# Fitting a helical minibinder to a fungal glutaredoxin domain

The target is a glutaredoxin domain-containing protein from the leotiomyceta, a group of fungi.

Target sequence: MLVLTEIATKVDVLPRIAHPQAPGASDSALTPEQSKGTLTARLTDLVKVAPVMLFMKGTPKSPVCRFSRRIVRILNDHDIAYDSFNVLTDEDVRHGLKEFADWPTFPQLWVDGELVGGLDVVREEFSANPNFLSQHSVKEDAE

The starting design is a 94-residue minibinder: DDNAPIDMPATRRLTERRLKEARRDLEEFERKNKSPKVADLVRKLKRIARILKSLVRSLAKIGDDEVSTFKPHAKSFMKWHKRFYELLEKARRQ

Modelled complex:
């Protein structure tokens, strides 16, 4: 549910320009947040509302931006069954989902509760695998 | 802590190197492991590699004067890179 990895995982540190070292914040200033836990639980459920979930600015009928319009076009051209969420209607979801997904932009495509990515990633997935999401097609192999 | 200066050119070079390493390690794992048992994990690893590639491409396009946009992409790369190797280790134990 809430995946709390150690903050101090030291695997990769972003390179920095020469630094005055501020003293590190002590651990005593923590604010454990029931509202973060509640939002995390809500987002966990929200990304699973349908097997294919598109989080976008606008709606499939009225996309606000070019990237959202293009990803909708791709899904429709491949006859993918999906549901969508207009992040402009809920600022908690819009802001929280960027952190929850570790992905800084919209649109975001989620499949079976896992992030696929934005327009670039989705385009490459369909290019590399003609059967990408075929199990979620409107037809679904139900011959 | 988010106000620390970032060496953006060095960060681009680091993320490019990490992507190349991740792709090489995945290619090597695939070559050595043809079992259907790991096929789902390999598919997920390929998806993460595409996520990393997209982030590297974005970092290359974000200008040196756009630090507030650059930092979230760099942080996203580091988290997905960590996740890639966690999943690769899980696959190696299969």
């Amino acid at each position: 549910m809430l995946v709390l990895t150690e903050i101090a995982t030291k695997v990769d540190v972003l390179p920095r320009i020469a630094h005055p070292q501020a003293p590190g914040a002590s651990d005593s200033a923590l604010t454990p947040e029931q509202s973060k836990g509640t939002l995390t639980a809500r987002l966990t459920d929200l990304v699973k509302v349908a097997p294919v979930m598109l989080f976008m600015k606008g709606t499939p009928k009225s996309p606000v931006c070019r990237f959202s319009r293009r990803i909708v076009r791709i899904l429709n051209d491949h006859d993918i069954a999906y549901d969508s969420f207009n992040v402009l209607t809920d600022e908690d979801v819009r802001h929280g989902l960027k952190e929850f997904a570790d992905w800084p932009t919209f649109p975001q495509l989620w499949v079976d509760g896992e992030l696929v990515g934005g327009l670039d990633v989705v385009r490459e997935e369909f290019s590399a695998n003609p059967n990408f999401l075929s199990q979620h097609s409107v037809k679904e192999d139900a011959e | 802590d988010d106000n620390a200066p970032i060496d953006m050119p060095a960060t681009r070079r680091l993320t490019e190197r990490r992507l190349k390493e991740a792709r090489r390690d995945l290619e090597e794992f695939e070559r050595k492991n043809k079992s259907p048992k790991v096929a789902d994990l390999v598919r997920k690893l390929k998806r993460i590699a595409r996520i990393l590639k997209s982030l590297v491409r974005s970092l290359a396009k974000i200008g040196d004067d756009e630090v507030s946009t650059f930092k979230p992409h760099a942080k996203s790369f580091m988290k997905w890179h960590k996740r890639f190797y966690e999943l690769l280790e899980k696959a190696r134990r299969q």

The target's site includes a loop carrying Asp102, Trp103 and Pro104, a strand with Leu115 and Val116, and a helix with Asp120, Val121, Glu124 and Glu125. It mixes greasy side chains with acidic ones, and the binder faces it with its second and third helices.

All structures and effects described here are predictions from a structural model, plausible but untested by experiment. Each mutant is built on the running best and compared with it. Swaps are always in the binder.

## Isoleucine 51 to threonine, alanine 74 to arginine

Problem: Is this mutant predicted to bind less or more avidly than the starting design?

Solution: Less avidly, so the start remains the running best. Ile51, on helix 2, rests against the target's Trp103 and Val121, whereas the smaller, polar threonine keeps only Trp103. Position 74, on helix 3, makes no lasting contact either way. Lost hydrophobic contact is the likely cost, though the swaps are not separated.

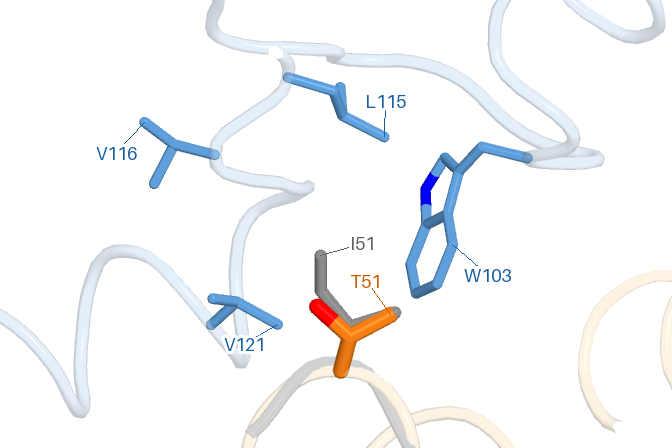
Isoleucine 51 to threonine near Trp103 and Val121, with the old side chain gray, the new one orange and target residues blue. Dashes in these pictures mark polar contacts in a single prediction; the text counts only contacts that most of the models share.

## Arginine 57 to lysine, lysine 79 to isoleucine

Problem: Should you expect these swaps to leave binding intact, or change it?

Solution: Change it, for the better, the model predicts, and both are carried forward. On helix 2, Arg57 forms salt bridges with the target's Asp120 and Glu124, while lysine keeps just Asp120. On helix 3, Ile79 still lies against the target's Asp102 but gives up the salt bridge Lys79 makes there. The binder also repositions. Losing salt bridges does not explain a gain, and neither swap can claim it alone.

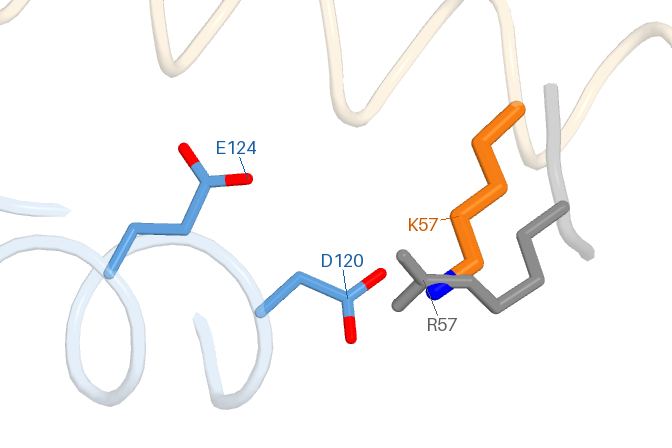
Arginine 57 to lysine beside the target's Asp120 and Glu124.

## Lysine 44 to glutamate, serine 54 to asparagine

Problem: Is predicted binding diminished in this mutant?

Solution: Yes, greatly, and the model cannot place the binder reliably. Both positions are on helix 2. Lys44 pairs with the target's Glu114 in the starting design, though not steadily in the running best, and Ser54 grazes the target's Trp103, Asp120 and Val121. Glutamate might be repelled by this acidic surface, or asparagine might crowd a tight spot.

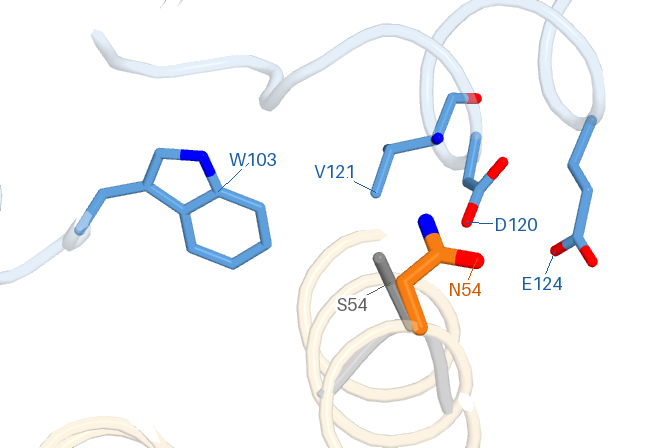
Serine 54 to asparagine, overlaid on the earlier pose, near the target's Trp103, Asp120 and Val121.

## Isoleucine 51 to tryptophan, tyrosine 85 to histidine

Problem: Does the model have this mutant binding less or more avidly than the running best?

Solution: Far less avidly, with no trustworthy arrangement of the complex. In the running best, Ile51 leans on the target's Trp103, while Tyr85 on helix 3 has no stable contact. A rigid double ring may be too bulky at 51, although the histidine could also disturb the binder itself.

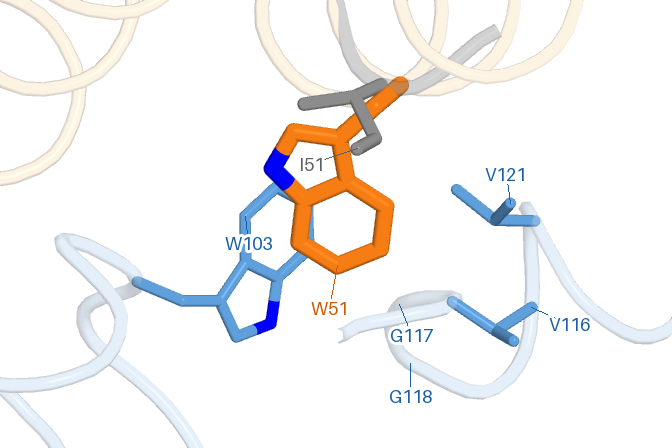
Isoleucine 51 to tryptophan, overlaid on the earlier pose, near the target's Trp103, Val116 and Val121.

## Alanine 74 to threonine

Problem: Would you expect this swap to preserve binding, or alter it?

Solution: Preserve it, by the prediction, and the running best stays. Ala74 has no regular partner on the target. Threonine brushes the target's Ile7 and the binder moves, but such a glancing touch apparently adds little.

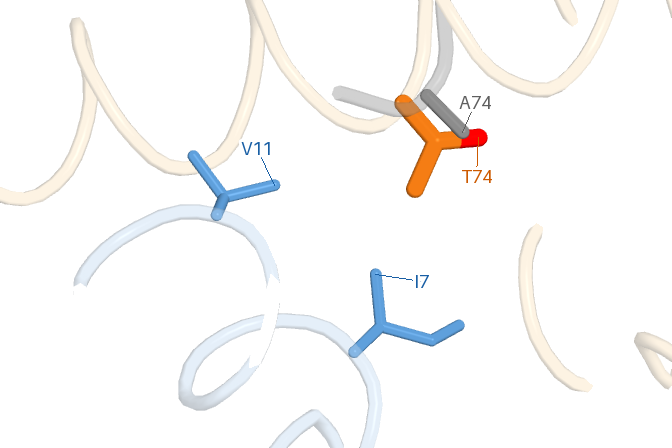
Alanine 74 to threonine near the target's Ile7 and Val11.

## Leucine 55 to valine, tyrosine 85 to leucine

Problem: Does modelled binding diminish with this pair?

Solution: Yes, it diminishes. Leu55, on helix 2, covers the target's Trp103 and Pro104, but the shorter valine reaches only Trp103. The binder shifts, and its Lys57 loses the salt bridge to the target's Asp120. Position 85 stays out of the interface, so the shortened side chain at 55 is the likelier cause.

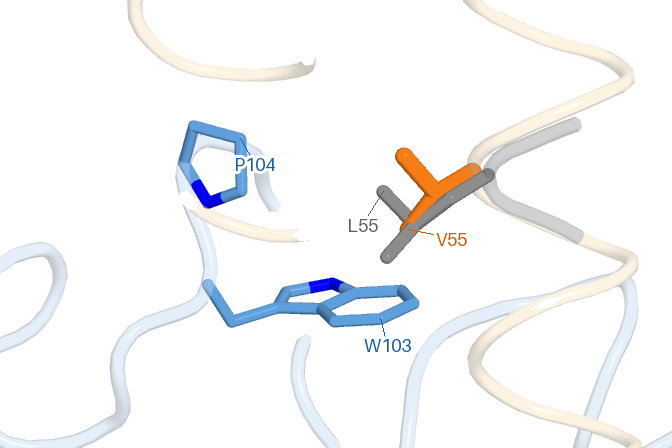
Leucine 55 to valine beside the target's Trp103 and Pro104.

## Leucine 55 to tyrosine

Problem: Can you tell whether this mutant is predicted to bind less or more avidly?

Solution: Far less avidly, and no dependable binding position emerges. This single swap shows that position 55 is sensitive. Leucine fits against the target's Trp103 and Pro104, where a long, flat ring with a polar tip probably cannot be accommodated.

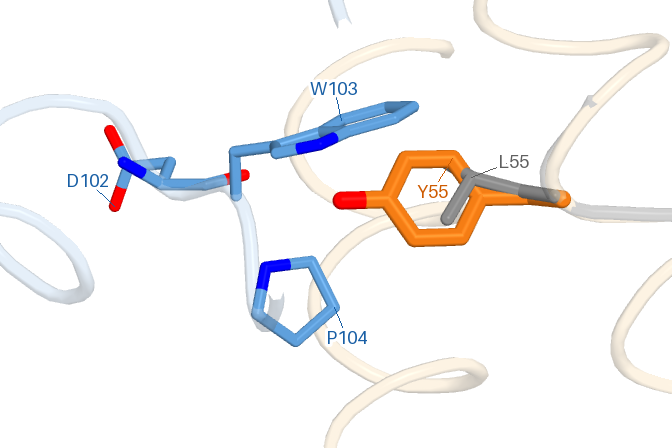
Leucine 55 to tyrosine, overlaid on the earlier pose, near the target's Asp102, Trp103 and Pro104.

## Arginine 47 to threonine

Problem: Is this swap expected to leave binding intact, or change it?

Solution: Change it, for the worse, in the model. Arg47, on helix 2, lies along the target's Val116 and forms a salt bridge with Glu125. Threonine offers only a hydrogen bond to Glu125, and the binder moves. In this design, arginine's combination of a greasy stem and a charged tip seems to matter.

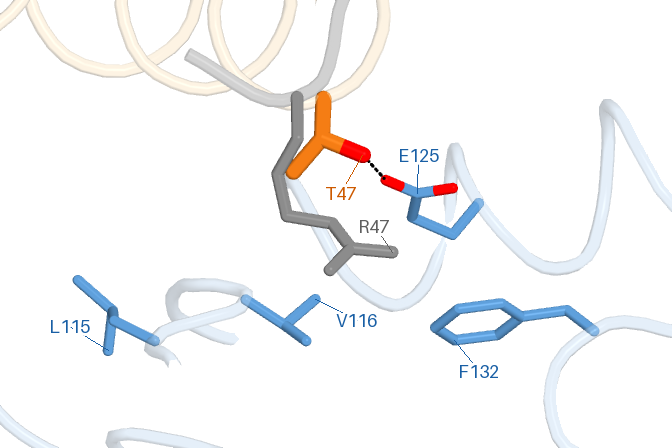
Arginine 47 to threonine near the target's Val116 and Glu125.

## Isoleucine 51 to methionine

Problem: Is predicted binding diminished in this mutant?

Solution: No; it is greatly enhanced, and the mutant becomes the running best. Isoleucine touches only the target's Trp103, while methionine reaches Trp103, Leu115 and Val121. The binder's Trp80 also trades its contact with Leu115 for one with Trp103.

Methionine is long, unbranched and flexible, so it can plausibly thread into a hydrophobic recess that threonine underfills and tryptophan overcrowds. With no second swap present, the gain belongs to this one.

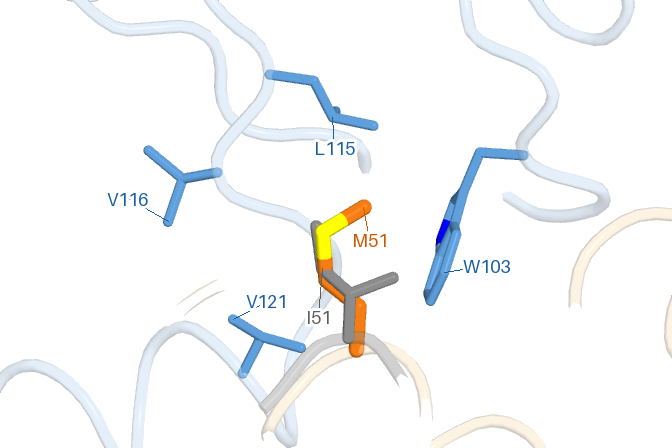
Isoleucine 51 to methionine among the target's Trp103, Leu115, Val116 and Val121.

## Lysine 75 to arginine, isoleucine 79 to lysine

Problem: Is this mutant computed to bind less or more avidly than the running best?

Solution: About equally avidly, so neither swap is kept. Lys79 restores the salt bridge with the target's Asp102, and the binder's Met51 adds contact with the target's Val116. Position 75, on helix 3, stays unengaged. An exposed salt bridge may gain little over the interactions with water that it replaces.

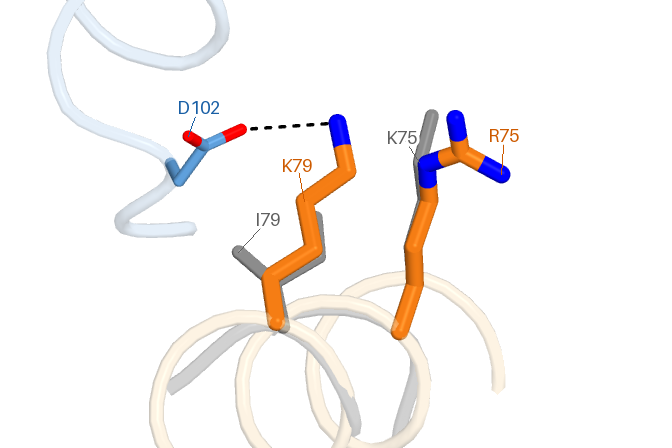
Isoleucine 79 to lysine and lysine 75 to arginine, with the target's Asp102.

## Arginine 47 to tyrosine, leucine 55 to isoleucine

Problem: Should you expect binding to stay intact with these swaps, or change?

Solution: Change, much for the worse; the prediction no longer settles on a credible complex. In the running best, Arg47 meets the target's Val116 and Glu125, and Leu55 meets Trp103 and Pro104. Tyrosine removes a charge and adds a rigid ring, while isoleucine moves a branch closer to the backbone. Either could spoil the fit.

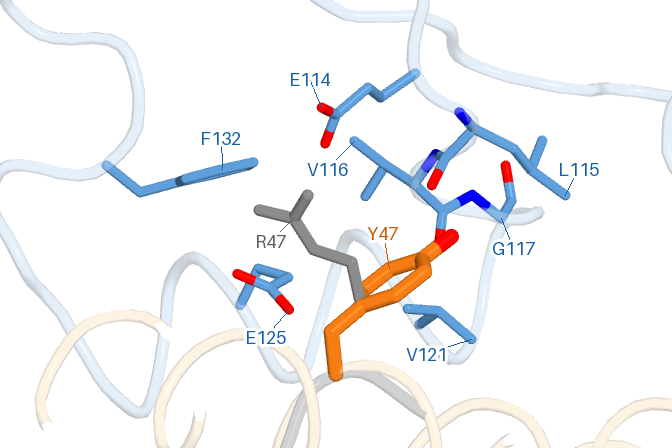
Arginine 47 to tyrosine, overlaid on the earlier pose, near the target's Val116, Val121 and Glu125.

## Lysine 75 to arginine

Problem: Does this swap by itself diminish modelled binding?

Solution: No, it is undiminished, though no better, and the running best stands. Both side chains are positive and neither holds on to the target. This also suggests that the swap at 75 hides no large effect when paired with Lys79.

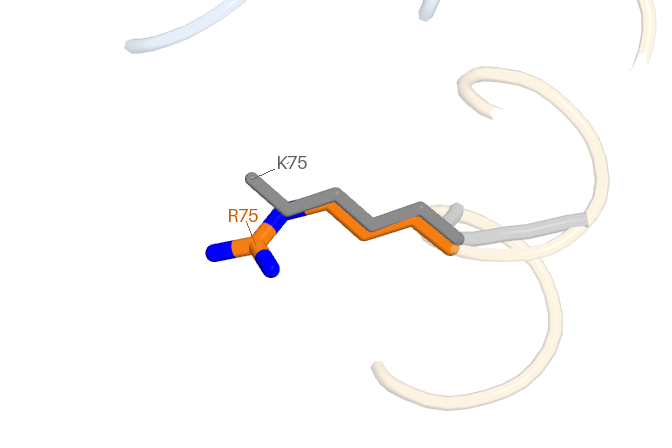
Lysine 75 to arginine, with no target residue close enough to draw.

## Arginine 47 to serine, serine 54 to tyrosine

Problem: Would you predict this mutant to bind less or more avidly?

Solution: Far less avidly, says the model. Ser47 hydrogen-bonds to the target's Glu125 but loses arginine's salt bridge and its contact with Val116. Tyr54 presses against the target's Trp103 and Asp120, replacing serine's hydrogen bond to Asp120.

The binder shifts, its Lys44 gaining a salt bridge to the target's Glu114 and its Lys57 losing the one to Asp120. The ring may wedge the helix out of place, but the swaps cannot be disentangled.

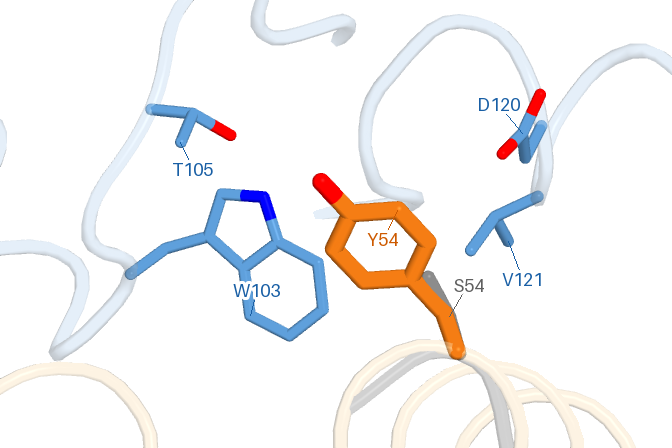
Serine 54 to tyrosine near the target's Trp103 and Asp120, with the old binder overlaid on the new pose.

## Arginine 47 to threonine, on the methionine 51 design

Problem: Is this swap now expected to leave binding intact, or change it?

Solution: Leave it intact, the model indicates, and arginine stays. This time threonine keeps contact with the target's Val116 while hydrogen-bonding to Glu125. The binder's Lys44 gains a salt bridge with Glu114, and its Met51 also reaches Val116. These contacts may compensate for the lost arginine, so the cost of a swap can depend on its neighbors.

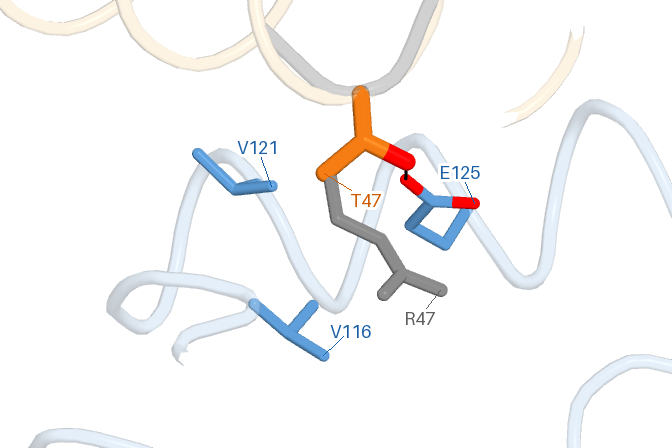
Arginine 47 to threonine near the target's Val116 and Glu125, with the old binder overlaid on the new pose.

## Proline 72 to alanine, lysine 75 to arginine

Problem: Is computed binding diminished by this pair?

Solution: No, it is about the same, and the pair is set aside. Proline and alanine at 72, on helix 3, both just skim the target's Pro104, and position 75 remains free. The proline ring appears dispensable here.

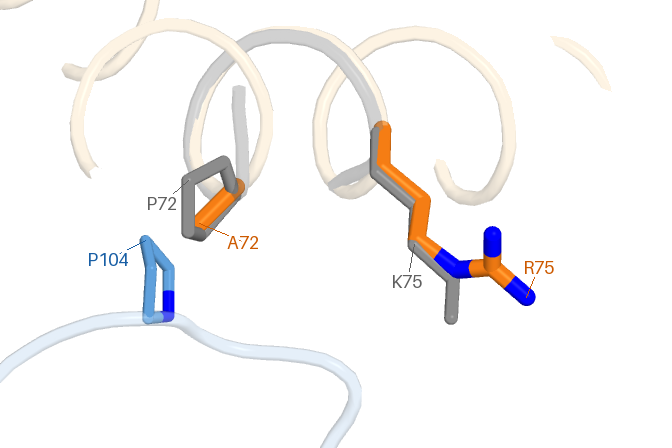
Proline 72 to alanine and lysine 75 to arginine, with the target's Pro104.

## Glutamate 30 to methionine, lysine 75 to arginine

Problem: Does this mutant bind less or more avidly in the prediction?

Solution: About equally avidly, leaving the running best in place. Neither position 30, on helix 1, nor position 75 engages the target before or after. Methionine presumably helps only where it has a surface to fit against.

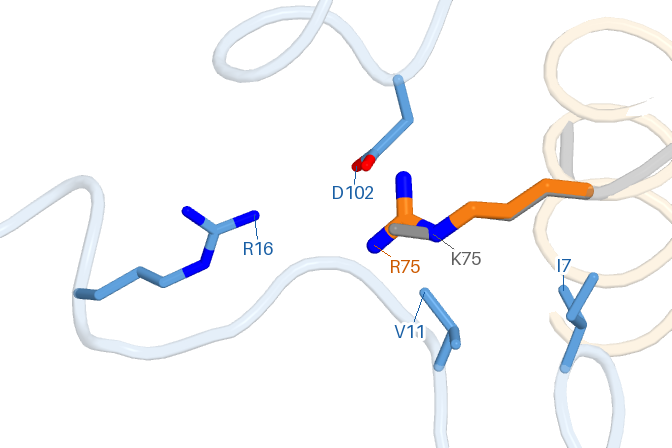
Lysine 75 to arginine with the target's Ile7, Val11, Arg16 and Asp102, the old binder overlaid on the new pose.

## Alanine 4 to glutamate, leucine 14 to glutamate

Problem: Should you expect these swaps to preserve binding, or change it?

Solution: Preserve it, as modelled, and neither is adopted. Position 4 sits in a loop and position 14 on helix 1, and neither has a steady partner before or after. Negative charge seems tolerated away from the acidic site.

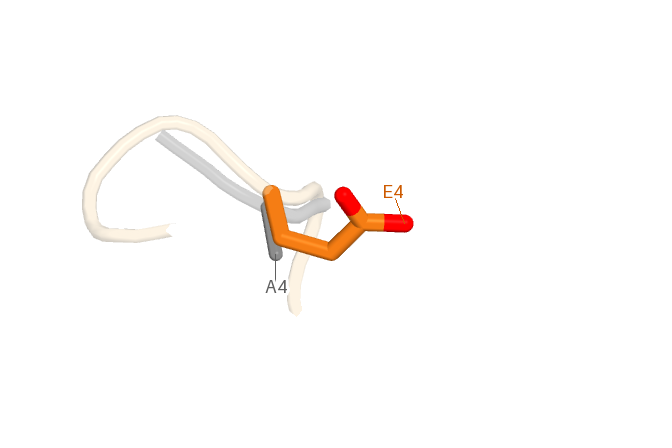
Alanine 4 to glutamate, with no target residue near enough to show.

## Arginine 83 to alanine

Problem: Is predicted binding diminished in this mutant?

Solution: Yes, diminished. Arg83, on helix 3, forms a salt bridge with the target's Asp102. Alanine is too short to reach and carries no charge, and the binder shifts. Unlike the optional bridge from position 79, this one appears to help hold the helix against the loop.

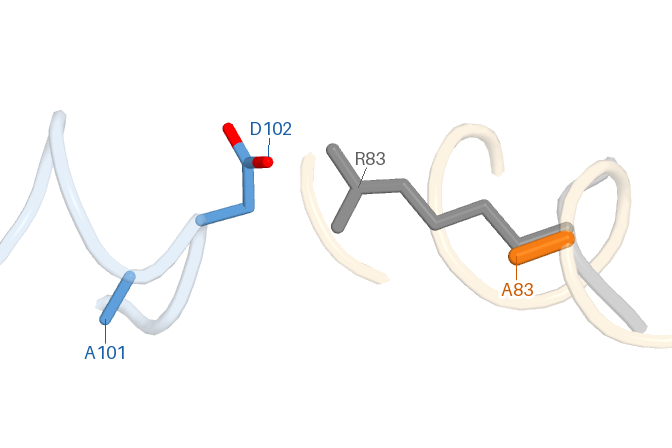
Arginine 83 to alanine near the target's Ala101 and Asp102.

## Glutamate 28 to aspartate

Problem: Is this mutant predicted to bind less or more avidly than the running best?

Solution: About equally avidly, so the swap is not kept. It shortens an acidic side chain on helix 1 that has no lasting target contact in either form.

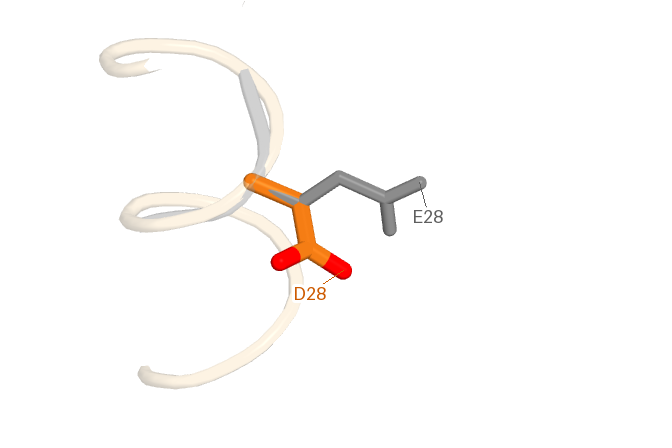
Glutamate 28 to aspartate, the old binder overlaid on the new pose, with no target residue close enough to draw.

## The overall best design

The best design carries isoleucine 51 to methionine, arginine 57 to lysine and lysine 79 to isoleucine. It is predicted to bind far better than the start, with a confidently modelled interface.

Final sequence: DDNAPIDMPATRRLTERRLKEARRDLEEFERKNKSPKVADLVRKLKRIARMLKSLVKSLAKIGDDEVSTFKPHAKSFMIWHKRFYELLEKARRQ

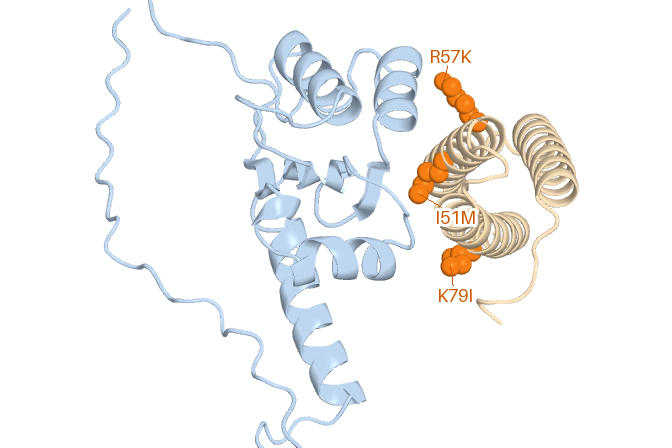
The whole final complex, with the target pale blue, the binder pale orange and side chains that differ from the start as orange spheres.

## What this target wants from a binder

The predictions favor a closely fitted hydrophobic center around the target's Trp103. Binder position 51 does best with flexible methionine, which also reaches Leu115 and Val121, and position 55 with leucine against Trp103 and Pro104. Small Ser54 hydrogen-bonds to the target's Asp120. On helix 3, His73 and Ser76 meet the target's Pro104, Trp80 meets Trp103, and Ser76 and Trp80 hydrogen-bond to the backbone of Asp102, though none of these binder residues is varied.

Around that center, the model favors positive side chains facing the target's acids: Arg83 to Asp102, Lys57 to Asp120, Lys53 to Glu124, and Arg47 and Arg50 to Glu125. Arg83 has direct support from a single swap, whereas Arg47 can give way to threonine once Met51 is present. Position 79 accepts isoleucine or lysine, and the swaps tried on helix 1 make little predicted difference.

The predictions argue against tyrosine at 55 and against removing Arg83. More tentatively, since the evidence comes from paired swaps, they disfavor aromatic rings at 47, 51 and 54, asparagine at 54, threonine at 51, valine or isoleucine at 55, and a negative charge at 44.